# Mutational analysis of a minibinder against a DUF1642 domain-containing protein

The target was a DUF1642 domain-containing protein from Limosilactobacillus.

Target sequence: MKIKEAVNRIESTSKSMFAWEHEGYIHITFNTFTILVVPYEAKTMFDCHFVNPNLELPADVKAQISGIIGKFLRTPIKERYPEKKYRLRWIDYKHDIGDSFDSPETYLGRASDDCGGTYWTTYSIDGAETFTESELNQLKKDNPRLAPAIDAMKEPAEDKDE

Starting minibinder sequence: SKRLKRLKKALKKEKKGIKEVKKALKSSNFPSKIKFQFKEYIADLERFLAEATKILKESDSEATLEKVENMYSALKEDLKIIKELIKKNN

A model of the two together, with the target as the first chain:
């Protein structure tokens, strides 16, 4: 279970439950009252900080939150974080006449044809396919001839994730 | 968008309400232990408002607007309760 998935599941338990990420912690509230603070790298419930212990929660909400947090704590720490994403930067356009477009950079990505086949084409940064490290490794394994090119074109794609 | 503008105005109103509550608490006759407990709850209200404001600044998607509306509703109700508690018990 990833950090963002844990947040979303907690908030789905009740309209009065809120959660958010802040500086290495998941903050959990019932209405405006903080009830639990979970470090991203917590291993057990003993690593968590319980707040406002006298606050009465509905039993079903408490049970659901306990289940969600239990699953999060059993998730290996490395798997709690989003995977890094990459783009494959192709050849940049260079224009010495009237530069009529706003995004000269081009990126390689896959597209589907009408027959269910796939092919490679170019996209602007806004439409560019992103790849995980695992996906790029699989591409290199499936296409060994392209491995040096994939390594050369690879650049981080983490400018506006959600 | 009218919805976004209304939410921004609503959060600004609650920020003003928190400032008023802090002022009322400071001038109150509560014992220091009770004042400390209220200060900690007010700090929770401030963090909650700050998070709602941050979320709304980052996105205006339907899901974001719904989350912030739910946060606003919780904030409004809890601030009302704390105002009444300070008035009645001071």
């Amino acid at each position: 279970m990833k950090i963002k998935e844990a947040v979303n599941r907690i908030e789905s338990t009740s309209k009065s439950m809120f959660a958010w990420e802040h500086e290495g912690y998941i903050h959990i509230t019932f209405n405006t009252f903080t009830i639990l603070v979970v470090p991203y790298e917590a291993k057990t419930m003993f690593d968590c900080h319980f707040v406002n212990p006298n606050l009465e929660l509905p039993a079903d909400v408490k049970a659901q939150i306990s289940g969600i947090i239990g699953k999060f704590l059993r998730t290996p720490i490395k798997e709690r974080y989003p995977e890094k994403k990459y783009r494959l930067r192709w050849i940049d356009y260079k224009h010495d006449i009237g530069d009529s477009f706003d995004s000269p950079e081009t990126y390689l990505g896959r597209a589907s044809d009408d027959c269910g086949g796939t092919y490679w084409t170019t996209y602007s940064i806004d439409g560019a396919e992103t790849f995980t490290e695992s996906e790029l490794n699989q591409l290199k394994k499936d296409n060994p001839r392209l491995a040096p090119a994939i390594d050369a074109m690879k650049e981080p794609a983490e400018d506006k994730d959600e | 968008s009218k919805r976004l503008k209304r939410l921004k105005k609503a959060l600004k109103k609650e920020k003003k309400g928190i400032k008023e509550v802090k002022k009322a608490l400071k001038s109150s006759n509560f014992p220091s232990k009770i004042k400390f407990q209220f200060k900690e709850y007010i700090a929770d209200l401030e963090r909650f408002l700050a998070e709602a404001t941050k979320i709304l600044k980052e996105s205006d998607s339907e899901a974001t607007l719904e989350k912030v509306e739910n946060m606003y509703s919780a904030l409004k109700e809890d601030l009302k309760i704390i105002k009444e508690l300070i008035k009645k018990n001071n």

All structures and mutational effects reported here were computed, not measured.

## D44T and N70W

Together, the binder mutations D44T and N70W were strongly disfavored by the calculation. In the parent, here the starting design, D44 in helix 2 hydrogen-bonded to target T34, including its backbone, while N70 in helix 3 lay against target F18. The variant could not be placed reliably on the target, and neither mutation could be blamed individually.

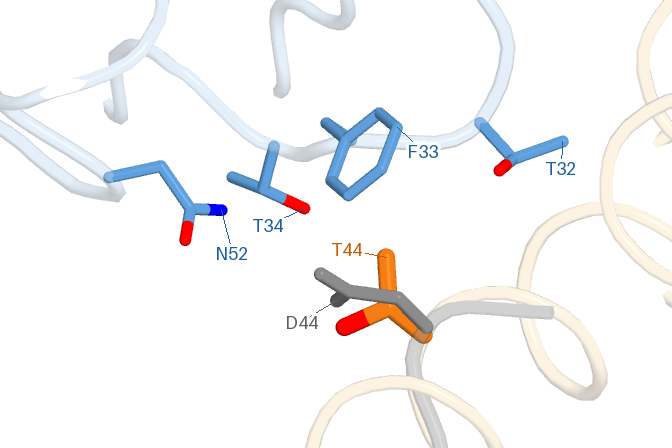
D44T overlaid on the parent's pose near target T32, F33, T34 and N52, with the old side chain gray, the new one orange and target residues blue. The close-ups each come from a single predicted structure, whose polar contacts are dashed; only those that persist from model to model count as bonds in the text.

## D44E

Predicted affinity fell with D44E. The longer acid kept the hydrogen bonds to target T34 and reached target N52, but binder L75 lost contact with target T32. The extra methylene may have shifted the binder, suggesting that charge alone was not enough.

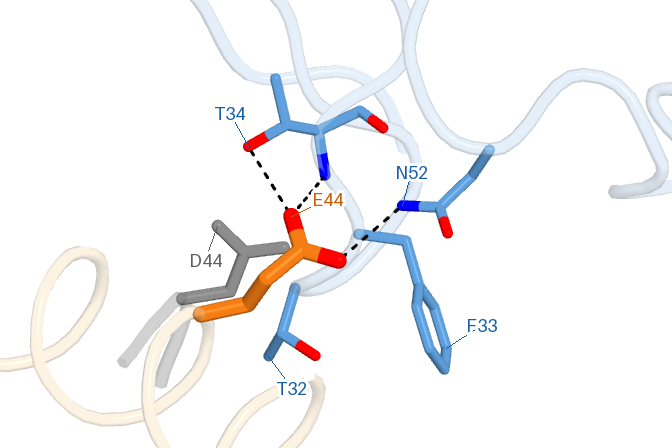
D44E beside target T32, F33, T34 and N52.

## D44M

D44M was predicted to impair binding. Methionine has no carboxylate to reproduce the hydrogen bonds to target T34, a plausible cause, although the modelled arrangement was too uncertain to interpret.

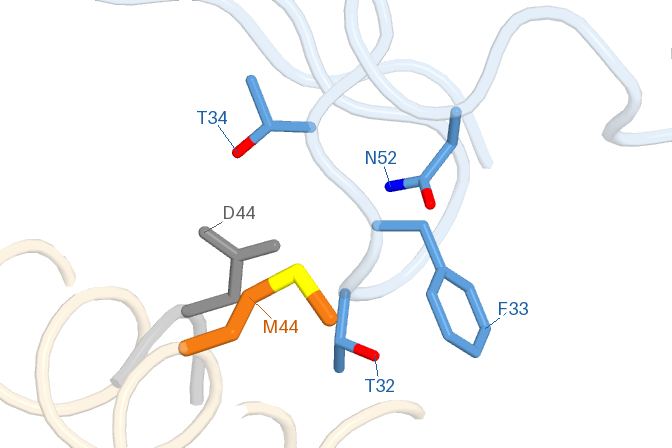
Target T32, F33, T34 and N52 around D44M.

## F48Y

F48Y brought a large predicted loss. The parent's phenylalanine, in helix 2, nestled among target F18, W20, N31 and T32. No dependable binding geometry emerged for tyrosine, whose hydroxyl may have been too bulky or too polar for this site.

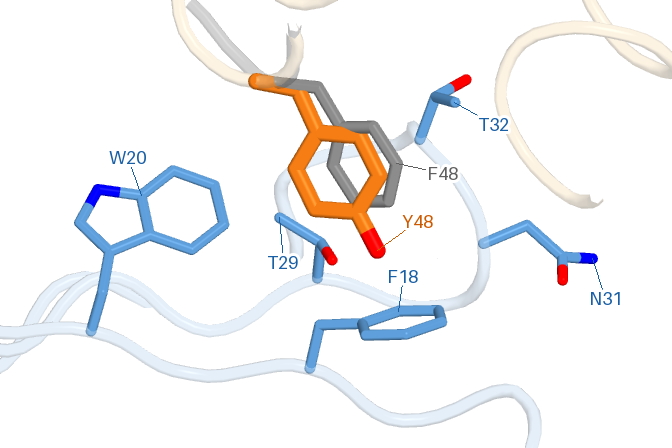
F48Y superimposed on the parent's pose, with target F18, W20, T29, N31 and T32.

## E51H

The modelled interaction got stronger with E51H. Both the old and new side chains rested against target W20 from helix 2, so the gain involved no new partner. A flat, largely neutral imidazole probably suited the indole ring better than a carboxylate did. This variant became the parent.

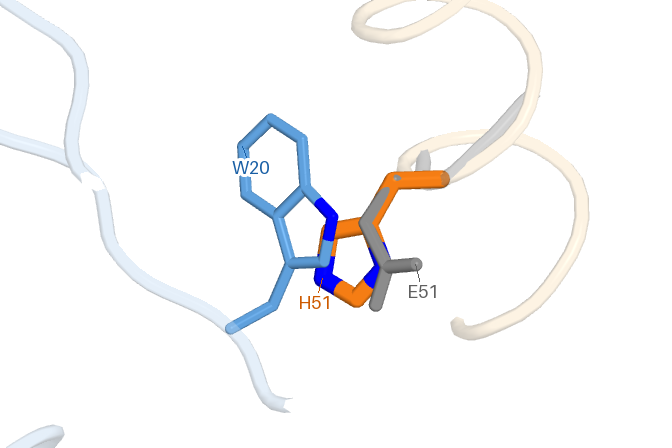
E51H next to target W20.

## L75V

With L75V, predicted affinity fell sharply. Leucine in helix 3 had fitted against target T32, which the shorter valine only grazed. Although binder K67 gained contact with target F18, binder N70 left that ring, A74 left target N31, and D78 lost its hydrogen bond to the target T32 backbone. Leucine's reach thus appeared to help seat the whole helix.

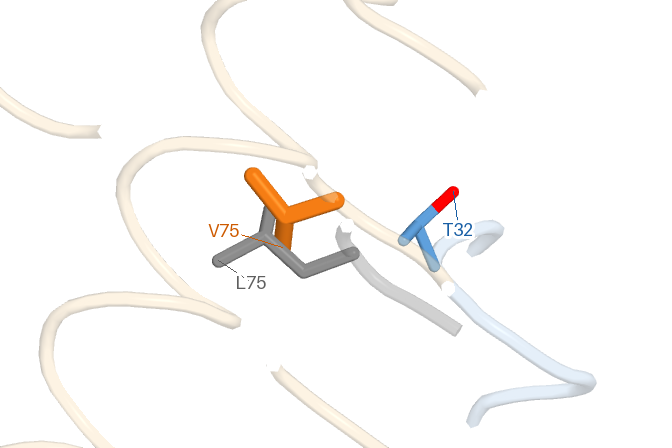
L75V facing target T32.

## M71F

The calculation strongly disfavored M71F. Methionine in helix 3 had lain against target F18, whereas the variant had no well-defined position on the target. A rigid ring may have been unable to fit where the flexible chain did.

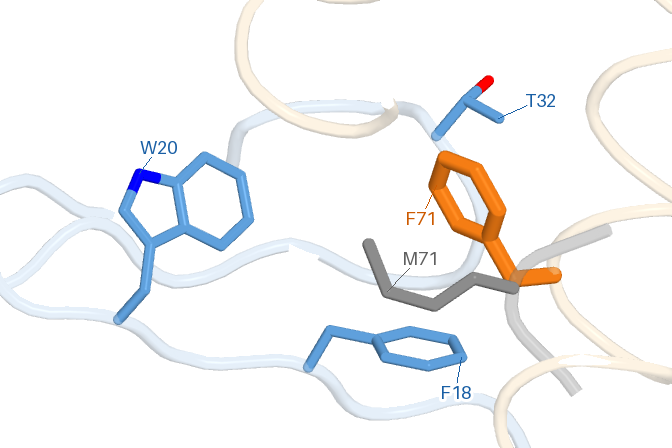
M71F with target F18, W20 and T32.

## R47V and K67H

Combining R47V with K67H gave a predicted loss. Binder R47 had brushed target W20, H27 and T34, and valine retained only the faint W20 contact. In helix 3, H67 replaced lysine's salt bridge to target E11 with a hydrogen bond and leaned on target F18. Binder D44 also lost its bond to the target T34 backbone. Removing positive charge may have mattered, but the two effects could not be separated.

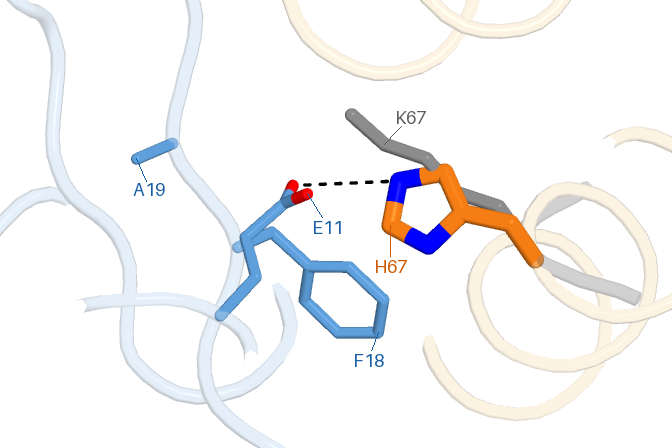
K67H near target E11, F18 and A19.

## K67R

K67R left predicted affinity essentially unchanged. Arginine preserved the salt bridge to target E11, lay against that residue and hydrogen-bonded to the backbone of target A19. These additions brought no clear benefit, suggesting that either long cation sufficed, and the parent's lysine was retained.

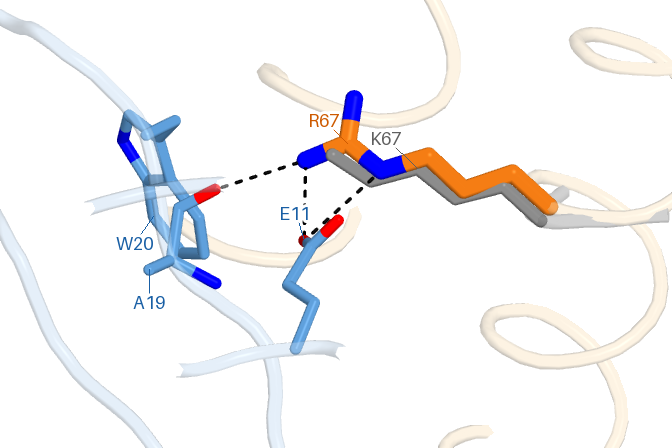
K67R alongside target E11, A19 and W20.

## H51M

H51M was predicted to impair binding severely. Methionine still contacted target W20 and extended to target H22, while binder F48 gained target T29 and binder M71 gained target W20. However, binder D44 lost its hydrogen bonds to target T34. The new packing seemed to come from a shift that sacrificed a more valuable polar anchor.

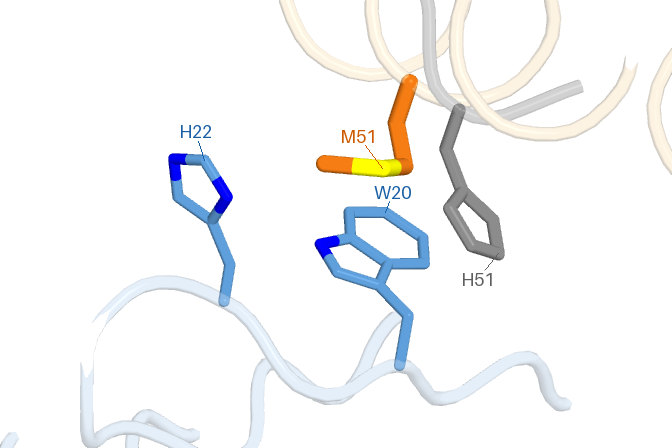
H51M with target W20 and H22.

## F48M and K67Y

The modelled interaction got much weaker when F48M was paired with K67Y. These mutations removed the binder ring that sat among target F18, W20, N31 and T32, along with the charge that paired with target E11. Either could have been responsible, and the variant's placement was too doubtful to show new contacts.

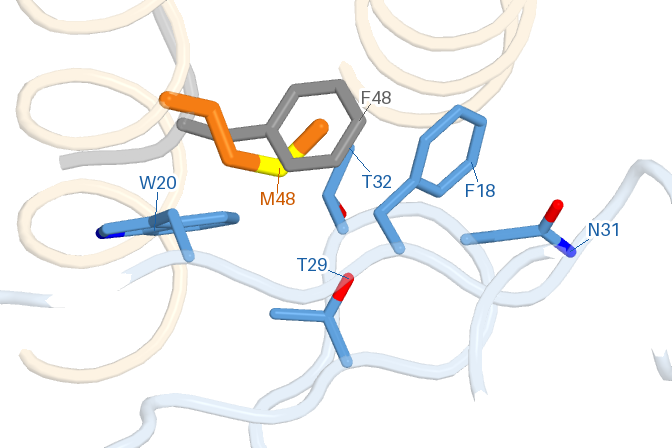
F48M laid onto the parent's pose amid target F18, W20, T29, N31 and T32.

## H51V and M71W

A large predicted loss followed from H51V with M71W. Valine made no consistent target contact where histidine had met target W20. Tryptophan at binder position 71 lay against target W20 instead of F18, and binder L75 lost target T32. Both insufficient reach at 51 and excess bulk at 71 were plausible causes, the latter consistent with M71F.

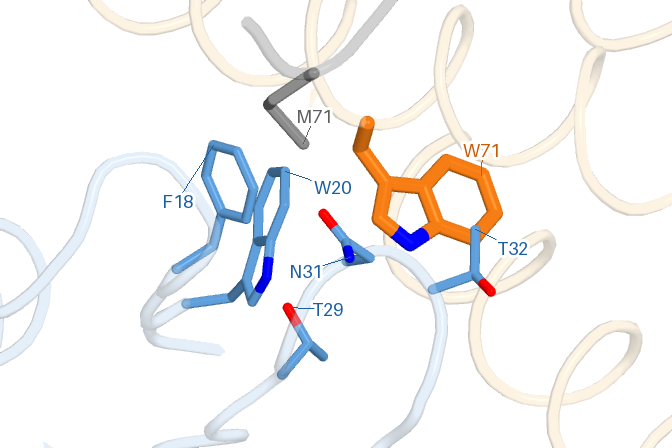
M71W among target F18, W20, T29, N31 and T32.

## R47Q

R47Q was disfavored by the calculation. Glutamine settled against target W20, whereas arginine had only skimmed target W20, H27 and T34. The contacts did not readily explain the loss, although arginine's charge or length may have contributed.

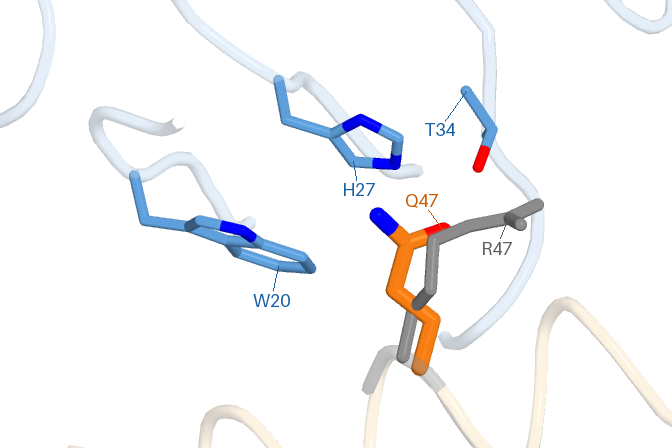
R47Q near target W20, H27 and T34.

## N70R and L79V

Predicted affinity rose with N70R and L79V together. Arginine kept asparagine's contact with target F18 and added a hydrogen bond to the backbone of target K15, in a loop. Its long chain was well suited to lying along a ring while donating to a carbonyl beyond. Neither leucine nor valine at binder position 79, also in helix 3, contacted the target consistently. N70R was therefore the likelier contributor, though it was never tested alone. Both mutations passed into the new parent.

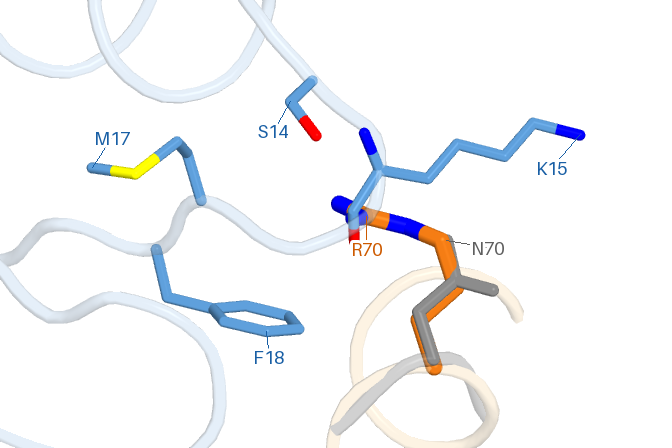
N70R beside target S14, K15, M17 and F18.

## D44N

The modelled interaction weakened greatly with D44N. In this parent, aspartate touched target F33 and hydrogen-bonded to target N52 and to T34, including its backbone. Asparagine kept only a side-chain bond to T34, and binder D78 lost its bond to the target T32 backbone. Since the two residues are similar in size, the carboxylate itself appeared important, as well as the short reach suggested by D44E.

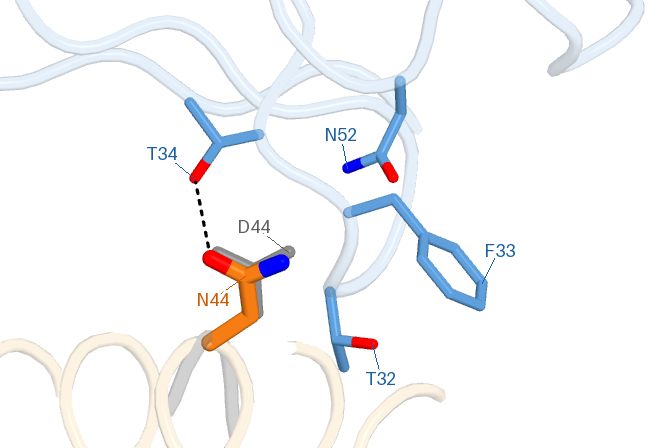
D44N with target T32, F33, T34 and N52.

## The resulting design and the target's preferences

The best design carried E51H, N70R and L79V. Its predicted binding was much stronger than that of the starting design, and its interface was modelled with confidence.

Final minibinder sequence: SKRLKRLKKALKKEKKGIKEVKKALKSSNFPSKIKFQFKEYIADLERFLAHATKILKESDSEATLEKVERMYSALKEDVKIIKELIKKNN

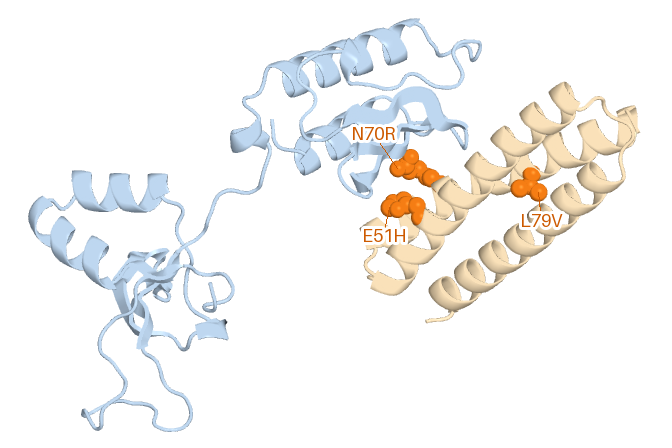
The final complex, with the target pale blue, the binder pale orange and side chains differing from the start shown as orange spheres.

The predictions favored a close fit of helices 2 and 3 to the target's strand residues F18 and W20 and its N31–T32 loop. On the binder, this meant phenylalanine at 48, flexible methionine at 71 against target F18, leucine at 75 against target T32, and histidine at 51 against target W20.

Around this core, the calculation preferred aspartate at binder position 44 for bonding to target T34, lysine or arginine at 67 opposite target E11, and arginine over glutamine at 47. Arginine at 70, reaching the target K15 backbone, was favored in combination with V79. Binder Y41 against target F33, A74 against target N31, and L45 and D78 at target T32 completed the interface but were never varied.

The predictions argued against replacing the binder's D44, adding a hydroxyl at 48, putting methionine at 51 or an aromatic ring at 71, and shortening 75. Even conservative mutations caused large predicted losses, and new contacts did not compensate when the hydrogen bonds to target T34 or the packing around target T32 were lost.